# Nanobody design against a bacterial STAS domain-containing protein

The target is a bacterial STAS domain-containing protein.

Target sequence: MQIVKIKQDMDAAAMASMKSEFEVLAASPKGIRLDLEKVEFIDSSGVGGIVFLFKRLRERSLDLSLINVDGQPLRLMQELRLGFLIKDIGGDLA

Starting nanobody, numbered sequentially along the chain: EVQLLESGGGLVQPGGSLRLSCAASGRTSSIYNLAWFRQAPGKERELVSEITRSGRTNYADSVKGRFTISRDNSKNTLYLQMNSLKPEDTAVYYCNALALVGDDIVQYWGQGTLVTVSS

Here is the predicted structure of the unmutated complex.
Amino acid sequence: MQIVKIKQDMDAAAMASMKSEFEVLAASPKGIRLDLEKVEFIDSSGVGGIVFLFKRLRERSLDLSLINVDGQPLRLMQELRLGFLIKDIGGDLA
Amino acid sequence: EVQLLESGGGLVQPGGSLRLSCAASGRTSSIYNLAWFRQAPGKERELVSEITRSGRTNYADSVKGRFTISRDNSKNTLYLQMNSLKPEDTAVYYCNALALVGDDIVQYWGQGTLVTVSS
Repeated sequence: MQIVKIKQDMDAAAMASMKSEFEVLAASPKGIRLDLEKVEFIDSSGVGGIVFLFKRLRERSLDLSLINVDGQPLRLMQELRLGFLIKDIGGDLA
Repeated sequence: EVQLLESGGGLVQPGGSLRLSCAASGRTSSIYNLAWFRQAPGKERELVSEITRSGRTNYADSVKGRFTISRDNSKNTLYLQMNSLKPEDTAVYYCNALALVGDDIVQYWGQGTLVTVSS
């Protein structure tokens, strides 16, 4: 499991600047966990990046999970029914 | 389950102050976000203010500097201090919570409390 901290909001400009990093993560030999503690805003570009990463890892039988999701990103993920990606820091998803 | 119960609404004159409370009960440890929404007659429900589990706050532009959201974790209670009230603040105010339950993000609403700002 590789934990990656996202250090900026996830809008179109940010996702463009992180394109190479996300391509490397999609090729990771390990499952990926994104830490969104510092992410206060996410839009369709950010969600697109997360879904891209999820699909690429799943093709290789690896998992993507998210931690420290709250605020606007949590509300958007609720609207998009992406709660299955979120893992509580306590180690248990009930 | 999470249950939310608002209180503190009422009639107040312009320029006055009011404090809303929202008592949370049930599985409150699963709550990630707490928020206040409001709905004025004939308008859509809008986010007024939000406080995250980490303590970050957000406010609608129309209430910045006048309203303050806070929570008391020992009492599982969310507050909204409303100062310098205007007739435009007249609305039913709703407490809202987002919680992670299994693989789902679940949204809970209170019943609402009416705030009327009128001379």

All structures and effects on binding here are computed, not measured, and reflect how a structure prediction model judges the interface.

## The CDR loops facing the target's helices and Glu40

The first candidate combines Leu98Ile and Gly102Ser in the nanobody's CDR3, and it ranks far below the starting design. Leu98 rests against the target's Leu74 and Arg75, while Gly102 has no stable contact. The model cannot place the altered binder reliably, and the two replacements cannot be separated here.

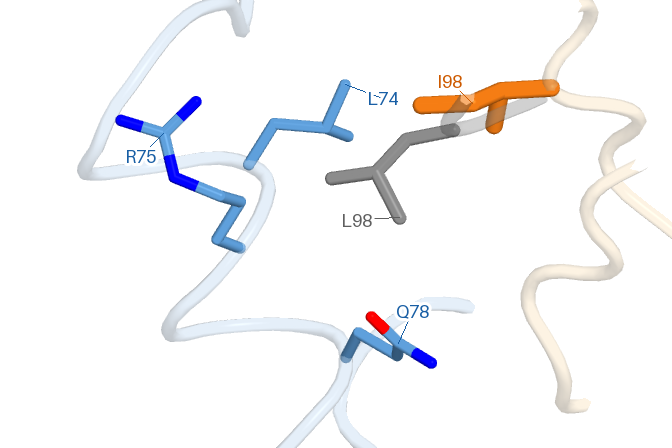
Leu98Ile beside target Leu74, Arg75 and Gln78, with the old side chain gray, the new one orange and target residues blue. Here and below, any dashes link polar atoms that lie close in one sampled model; the discussion ignores those that don't recur across predictions.

Pairing Asn33Gln in CDR1 with Ile105Ser in CDR3 brings a large predicted loss. Asn33 hydrogen-bonds to the backbone of target Gly71, and Ile105 nestles among target Leu74, Met77, Gln78, Gly83 and Ile86. Glutamine may overreach the first site, or serine may leave the second underfilled; no dependable binding mode emerges.

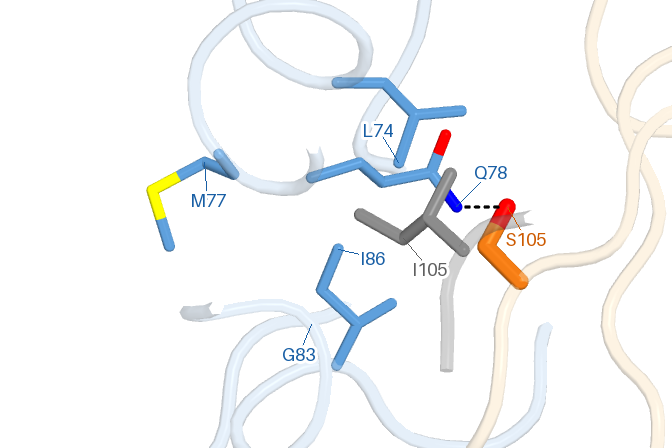
Ile105Ser with target Leu74, Met77, Gln78, Gly83 and Ile86.

With Arg56Ile in CDR2, computed binding goes down sharply. Arg56 forms salt bridges with the target's loop residues Glu40 and Asp70. Isoleucine offers neither the charge nor the reach for this acidic patch, which may be why the binder's placement becomes uncertain.

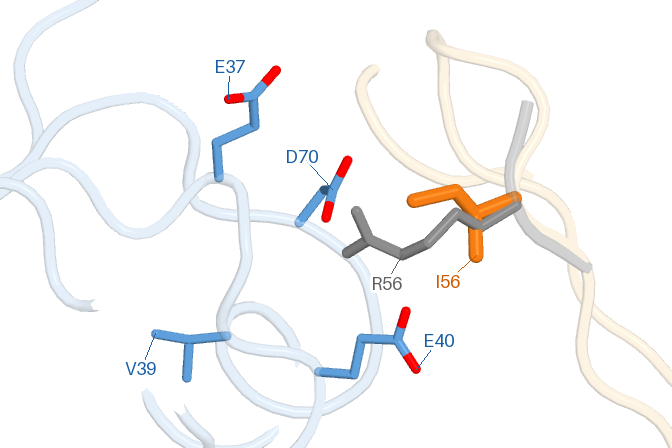
Arg56Ile, laid onto the earlier pose, near target Glu40 and Asp70.

The next candidate, Arg56Lys with Ile105Lys, ranks much lower and has no trustworthy pose. Lysine keeps the charge at 56 but lacks arginine's broad hydrogen-bonding head. At 105 it brings a charge to a largely nonpolar patch. Either could be responsible.

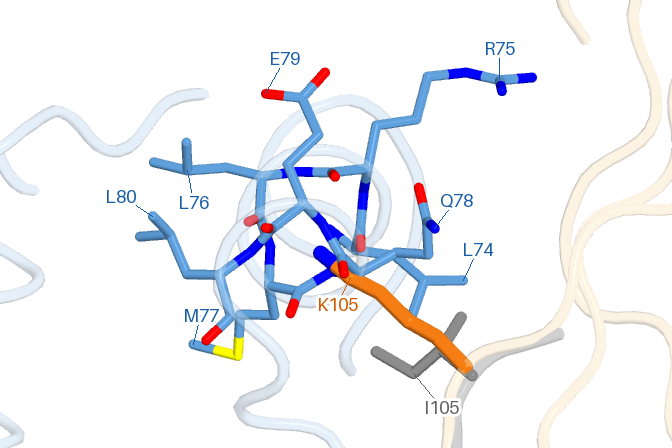
Ile105Lys, overlaid on the earlier pose, near target Leu74, Met77 and Gln78.

Leu98Ile alone is predicted to diminish binding greatly. The fit against target Leu74 and Arg75 gives way to an unresolved pose, so this replacement suffices to explain the first candidate's result. Isoleucine is as large and nonpolar as leucine but branches closer to the backbone, suggesting that shape matters here.

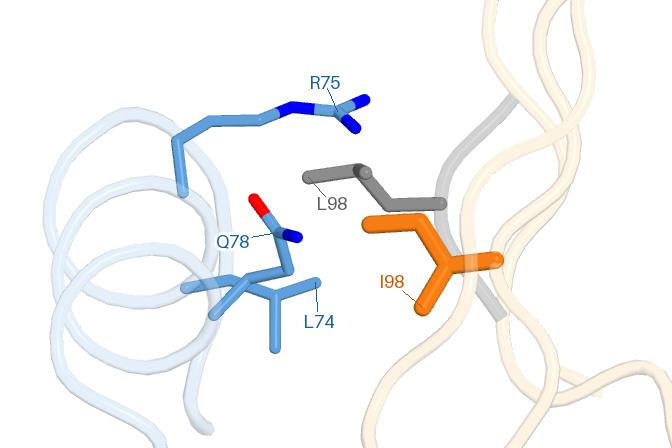
Leu98Ile beside target Leu74, Arg75 and Gln78.

For Asn33His plus Ile105Thr, predicted affinity is far lower, and the complex is again poorly defined. Histidine puts a rigid ring next to target Gly71, while threonine keeps isoleucine's branching but is smaller and polar. Their separate effects are unknown.

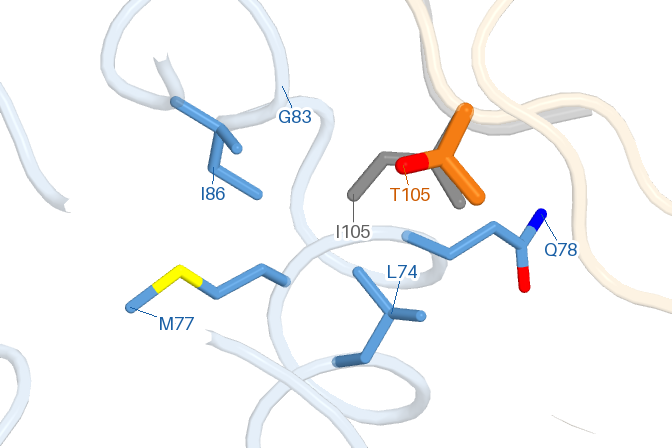
Ile105Thr, superposed on the earlier pose, among target Leu74, Met77 and Ile86.

Asn33Thr together with Glu50Thr in CDR2 gives a steep predicted loss. Like Asn33, Glu50 touches target Gly71, and it also forms a salt bridge with Arg75. Threonine cannot supply that bridge, but with both positions changed and no reliable pose, the cause remains open.

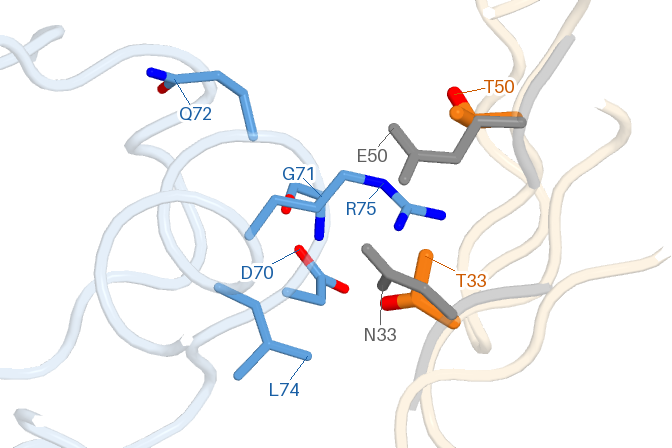
Glu50Thr and Asn33Thr, laid onto the earlier pose, near target Gly71 and Arg75.

Leu98Met ranks lower, though less drastically than isoleucine at this position. Methionine is nonpolar but unbranched and flexible, and the model finds no convincing arrangement for it. Leucine's forked tip seems to suit the surface of target Leu74 and Arg75 better. The starting sequence remains the best design so far.

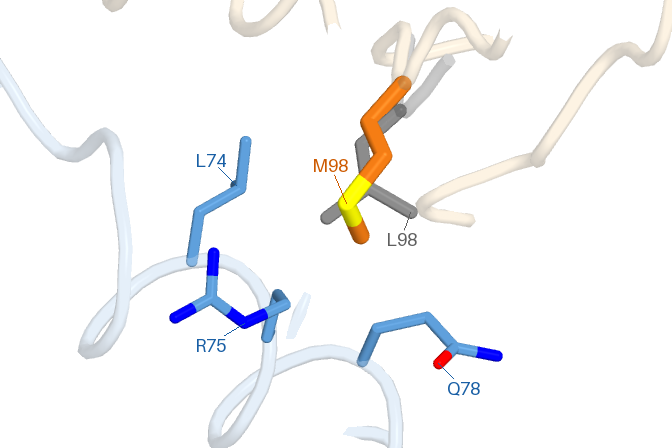
Leu98Met beside target Leu74, Arg75 and Gln78.

## The charged residues Asp88, Glu40 and Arg75

Tyr32Arg in CDR1 with Gln107Glu in CDR3 is predicted to boost binding greatly. Tyr32 lies against target Leu74 and Asp88; arginine keeps the Leu74 contact and forms a salt bridge with Asp88. Gln107 only grazes target Arg75 and Gln78, whereas glutamate makes a salt bridge with Arg75. Better charge matching is a plausible reason, though this candidate cannot apportion the credit. It becomes the best design so far, and both replacements carry forward.

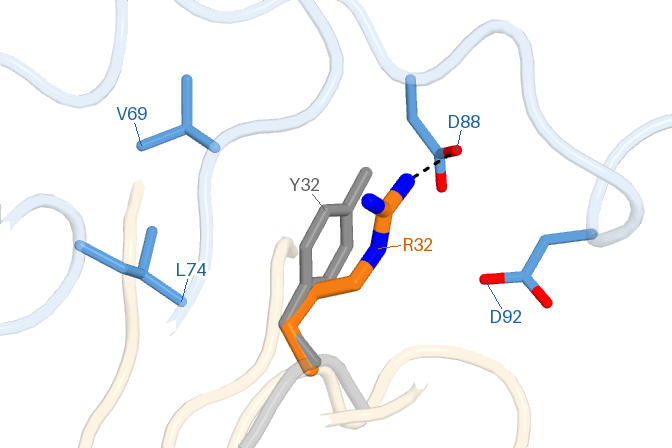
Tyr32Arg with target Val69, Leu74, Asp88 and Asp92.

Adding Ser30Asn in CDR1 and Arg56Tyr lowers predicted affinity. Position 30 has no lasting target contact with either side chain. Tyrosine at 56 still leans on target Glu40, but loses arginine's salt bridges to Glu40 and Asp70 and its hydrogen bond to the Glu37 backbone. That is the likelier cause, and it agrees with the Arg56Ile result.

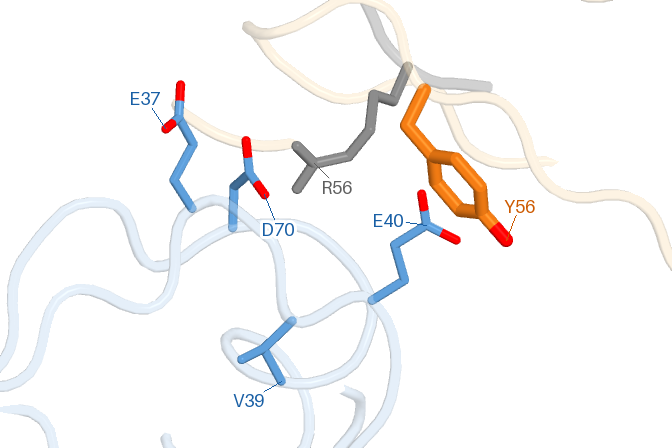
Arg56Tyr with target Glu37, Val39, Glu40 and Asp70.

Glu50Lys ranks far below the best design so far. It turns a salt-bridge partner of target Arg75 into a like charge, and the binder no longer settles into a clear position. Repulsion and the lost bridge probably both contribute.

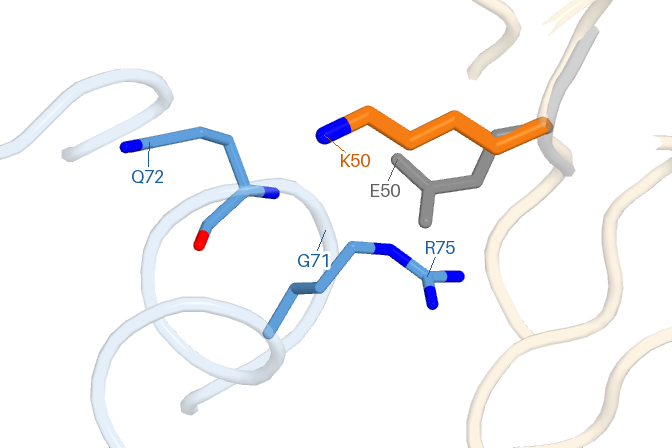
Glu50Lys, overlaid on the earlier pose, near target Gly71, Gln72 and Arg75.

## Phe84, Asp70 and the surface around Arg75

Asp103Phe in CDR3 leaves computed binding about level. Asp103 touches target Phe84, and their backbones share a hydrogen bond. Phenylalanine keeps that bond but loses the packing, so the aspartate side chain appears to add little. The replacement is not kept.

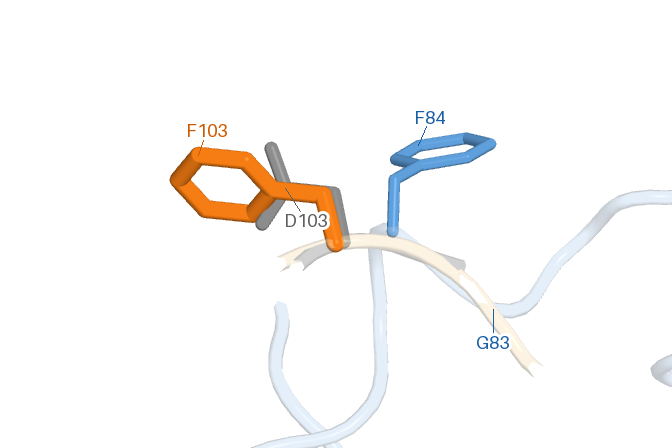
Asp103Phe beside target Gly83 and Phe84.

With Asp103Gly, the ranking is essentially unchanged. Glycine merely brushes target Gly83, Phe84 and Ile86, and the backbone hydrogen bond is gone. Even that bond seems dispensable, but without a gain Asp103 stays.

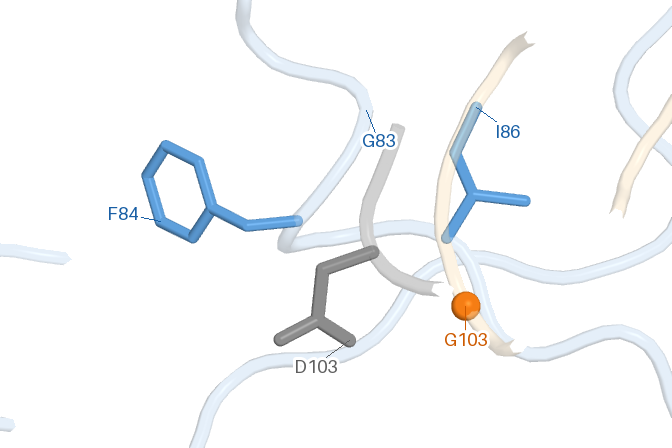
Asp103Gly beside target Gly83, Phe84 and Ile86.

Thr52Asn in CDR2 produces a large predicted loss. Thr52 sits against target Asp70; asparagine keeps that contact and adds a hydrogen bond. Meanwhile, the binder's Asn33 loses its bond to the Gly71 backbone. The new side chain may disturb the fit along this target loop, although the contacts do not fully explain so large a drop.

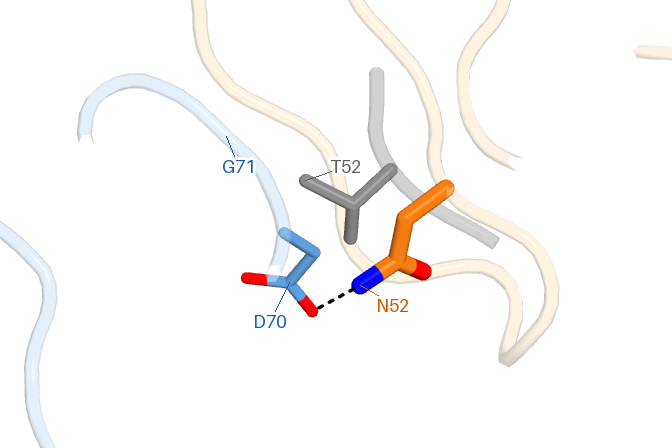
Thr52Asn with target Asp70 and Gly71.

Ser29Ile in CDR1 combined with Leu98Gly sends computed binding far down, leaving the pose in doubt. Ser29 has no persistent contact, while Leu98 now covers target Leu74, Arg75 and Gln78. Removing that side chain is the probable cause, given the other results at 98, but Ser29Ile may contribute.

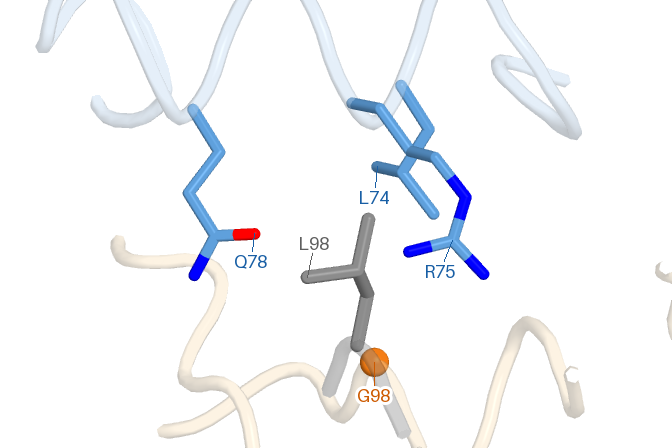
Leu98Gly beside target Leu74, Arg75 and Gln78.

Asp103Gly with Glu107Gln ranks about the same as the best design so far, and neither is kept. Glycine again only skims target Gly83 and Phe84, and glutamine trades the Arg75 salt bridge for a hydrogen bond. Since Asp103Gly alone is neutral, the charge at 107 looks optional. By inference, Tyr32Arg supplies most of the earlier gain.

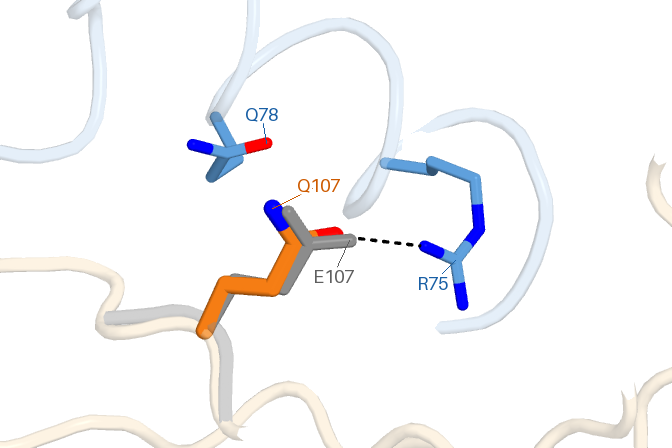
Glu107Gln with target Arg75 and Gln78.

## The Gly71 loop and the Ile86 edge

Asn33Leu yields a predicted gain. Leucine gives up the hydrogen bond to the backbone of target Gly71 but stays in contact with that residue. Nearby, the binder's Arg53 gains a backbone hydrogen bond to target Asp70, while Arg56 loses its Asp70 salt bridge. A nonpolar side chain may sit well over the exposed glycine and let the neighboring loop settle differently. This is now the best design so far.

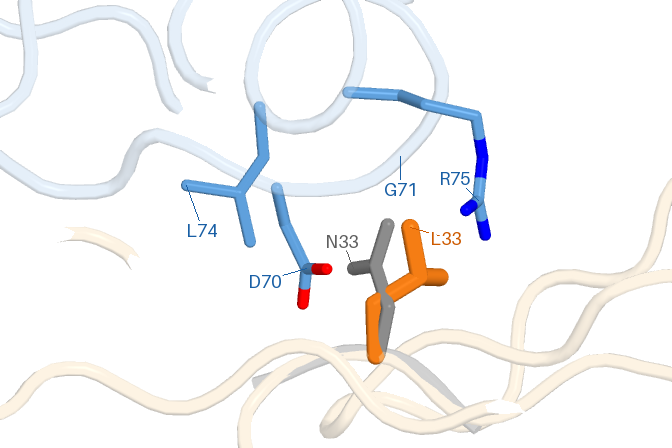
Asn33Leu with target Asp70, Gly71, Leu74 and Arg75.

Leu100Ile in CDR3 makes little difference to predicted affinity. Leucine rests on target Ile86 and Asp88, which isoleucine touches only lightly. The swap that is so costly at 98 is tolerated here, suggesting a less demanding contact. Leu100 is retained.

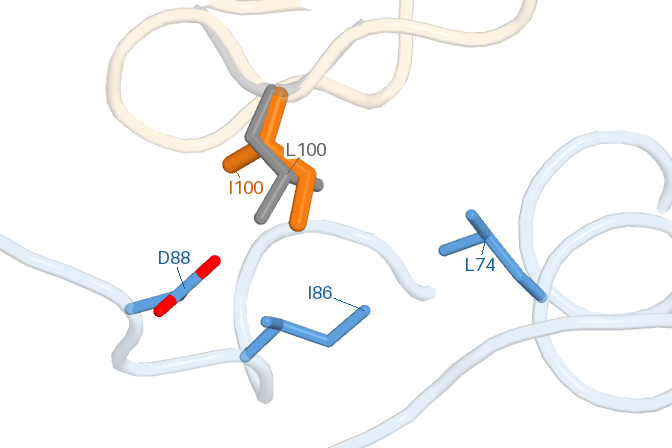
Leu100Ile near target Leu74, Ile86 and Asp88.

Leu33Asn with Val101Ile in CDR3 ranks far lower. Asn33 regains its hydrogen bond to target Gly71 and Arg56 its salt bridge to Asp70, while Arg53 loses its backbone bond to Asp70. Position 101 makes no regular contact either way. Undoing Asn33Leu likely explains part of the loss, but its size leaves room for an effect of Val101Ile that the contacts do not reveal.

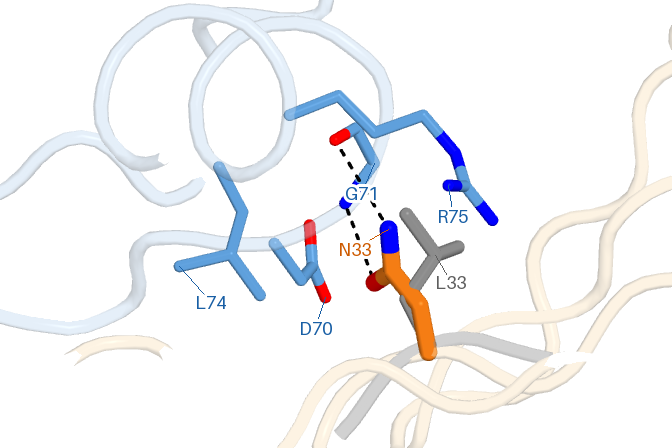
Leu33Asn with target Asp70, Gly71, Leu74 and Arg75.

## What this target wants from a binder

The best design overall carries Tyr32Arg, Asn33Leu and Gln107Glu. It ranks far above the start, and its interface is modelled with confidence.

Final sequence: EVQLLESGGGLVQPGGSLRLSCAASGRTSSIRLLAWFRQAPGKERELVSEITRSGRTNYADSVKGRFTISRDNSKNTLYLQMNSLKPEDTAVYYCNALALVGDDIVEYWGQGTLVTVSS

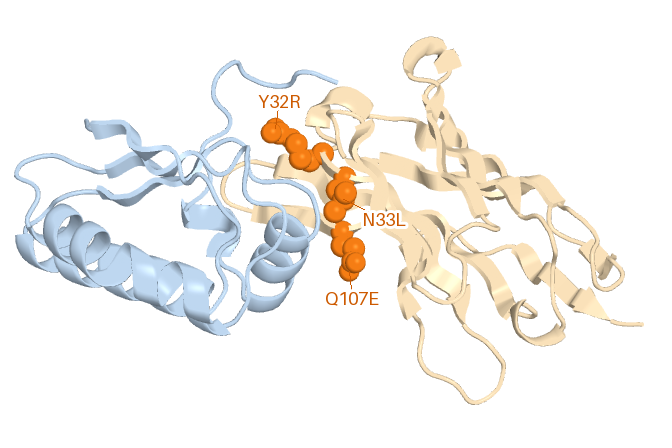
The final complex, with the target pale blue, the binder pale orange and side chains that differ from the start as orange spheres.

The predictions favor a nonpolar center with matched charges around it. On the binder, position 98 calls for leucine against target Leu74, Arg75 and Gln78; even isoleucine and methionine rank lower. Ile105 fills the neighboring patch and is worth keeping, although its polar substitutes appear only alongside other replacements. Over target Gly71, leucine at 33 is preferred to asparagine, and beside Asp70, threonine at 52 is preferred to asparagine.

Among the charges, the predictions favor Arg32 facing target Asp88, Arg56 facing Glu40, and Glu50 facing Arg75. The binder's Phe37 and Asn96 also meet Arg75 but are untested. Position 107 appears to accept glutamate or glutamine, 100 accepts leucine or isoleucine, and 103 tolerates very different side chains.

The changes to avoid, by these predictions, are a positive charge at 50, an uncharged residue at 56 and a reshaped side chain at 98. An extra hydrogen bond is no guarantee of a predicted gain: at both 33 and 52, the side chain without it ranks higher.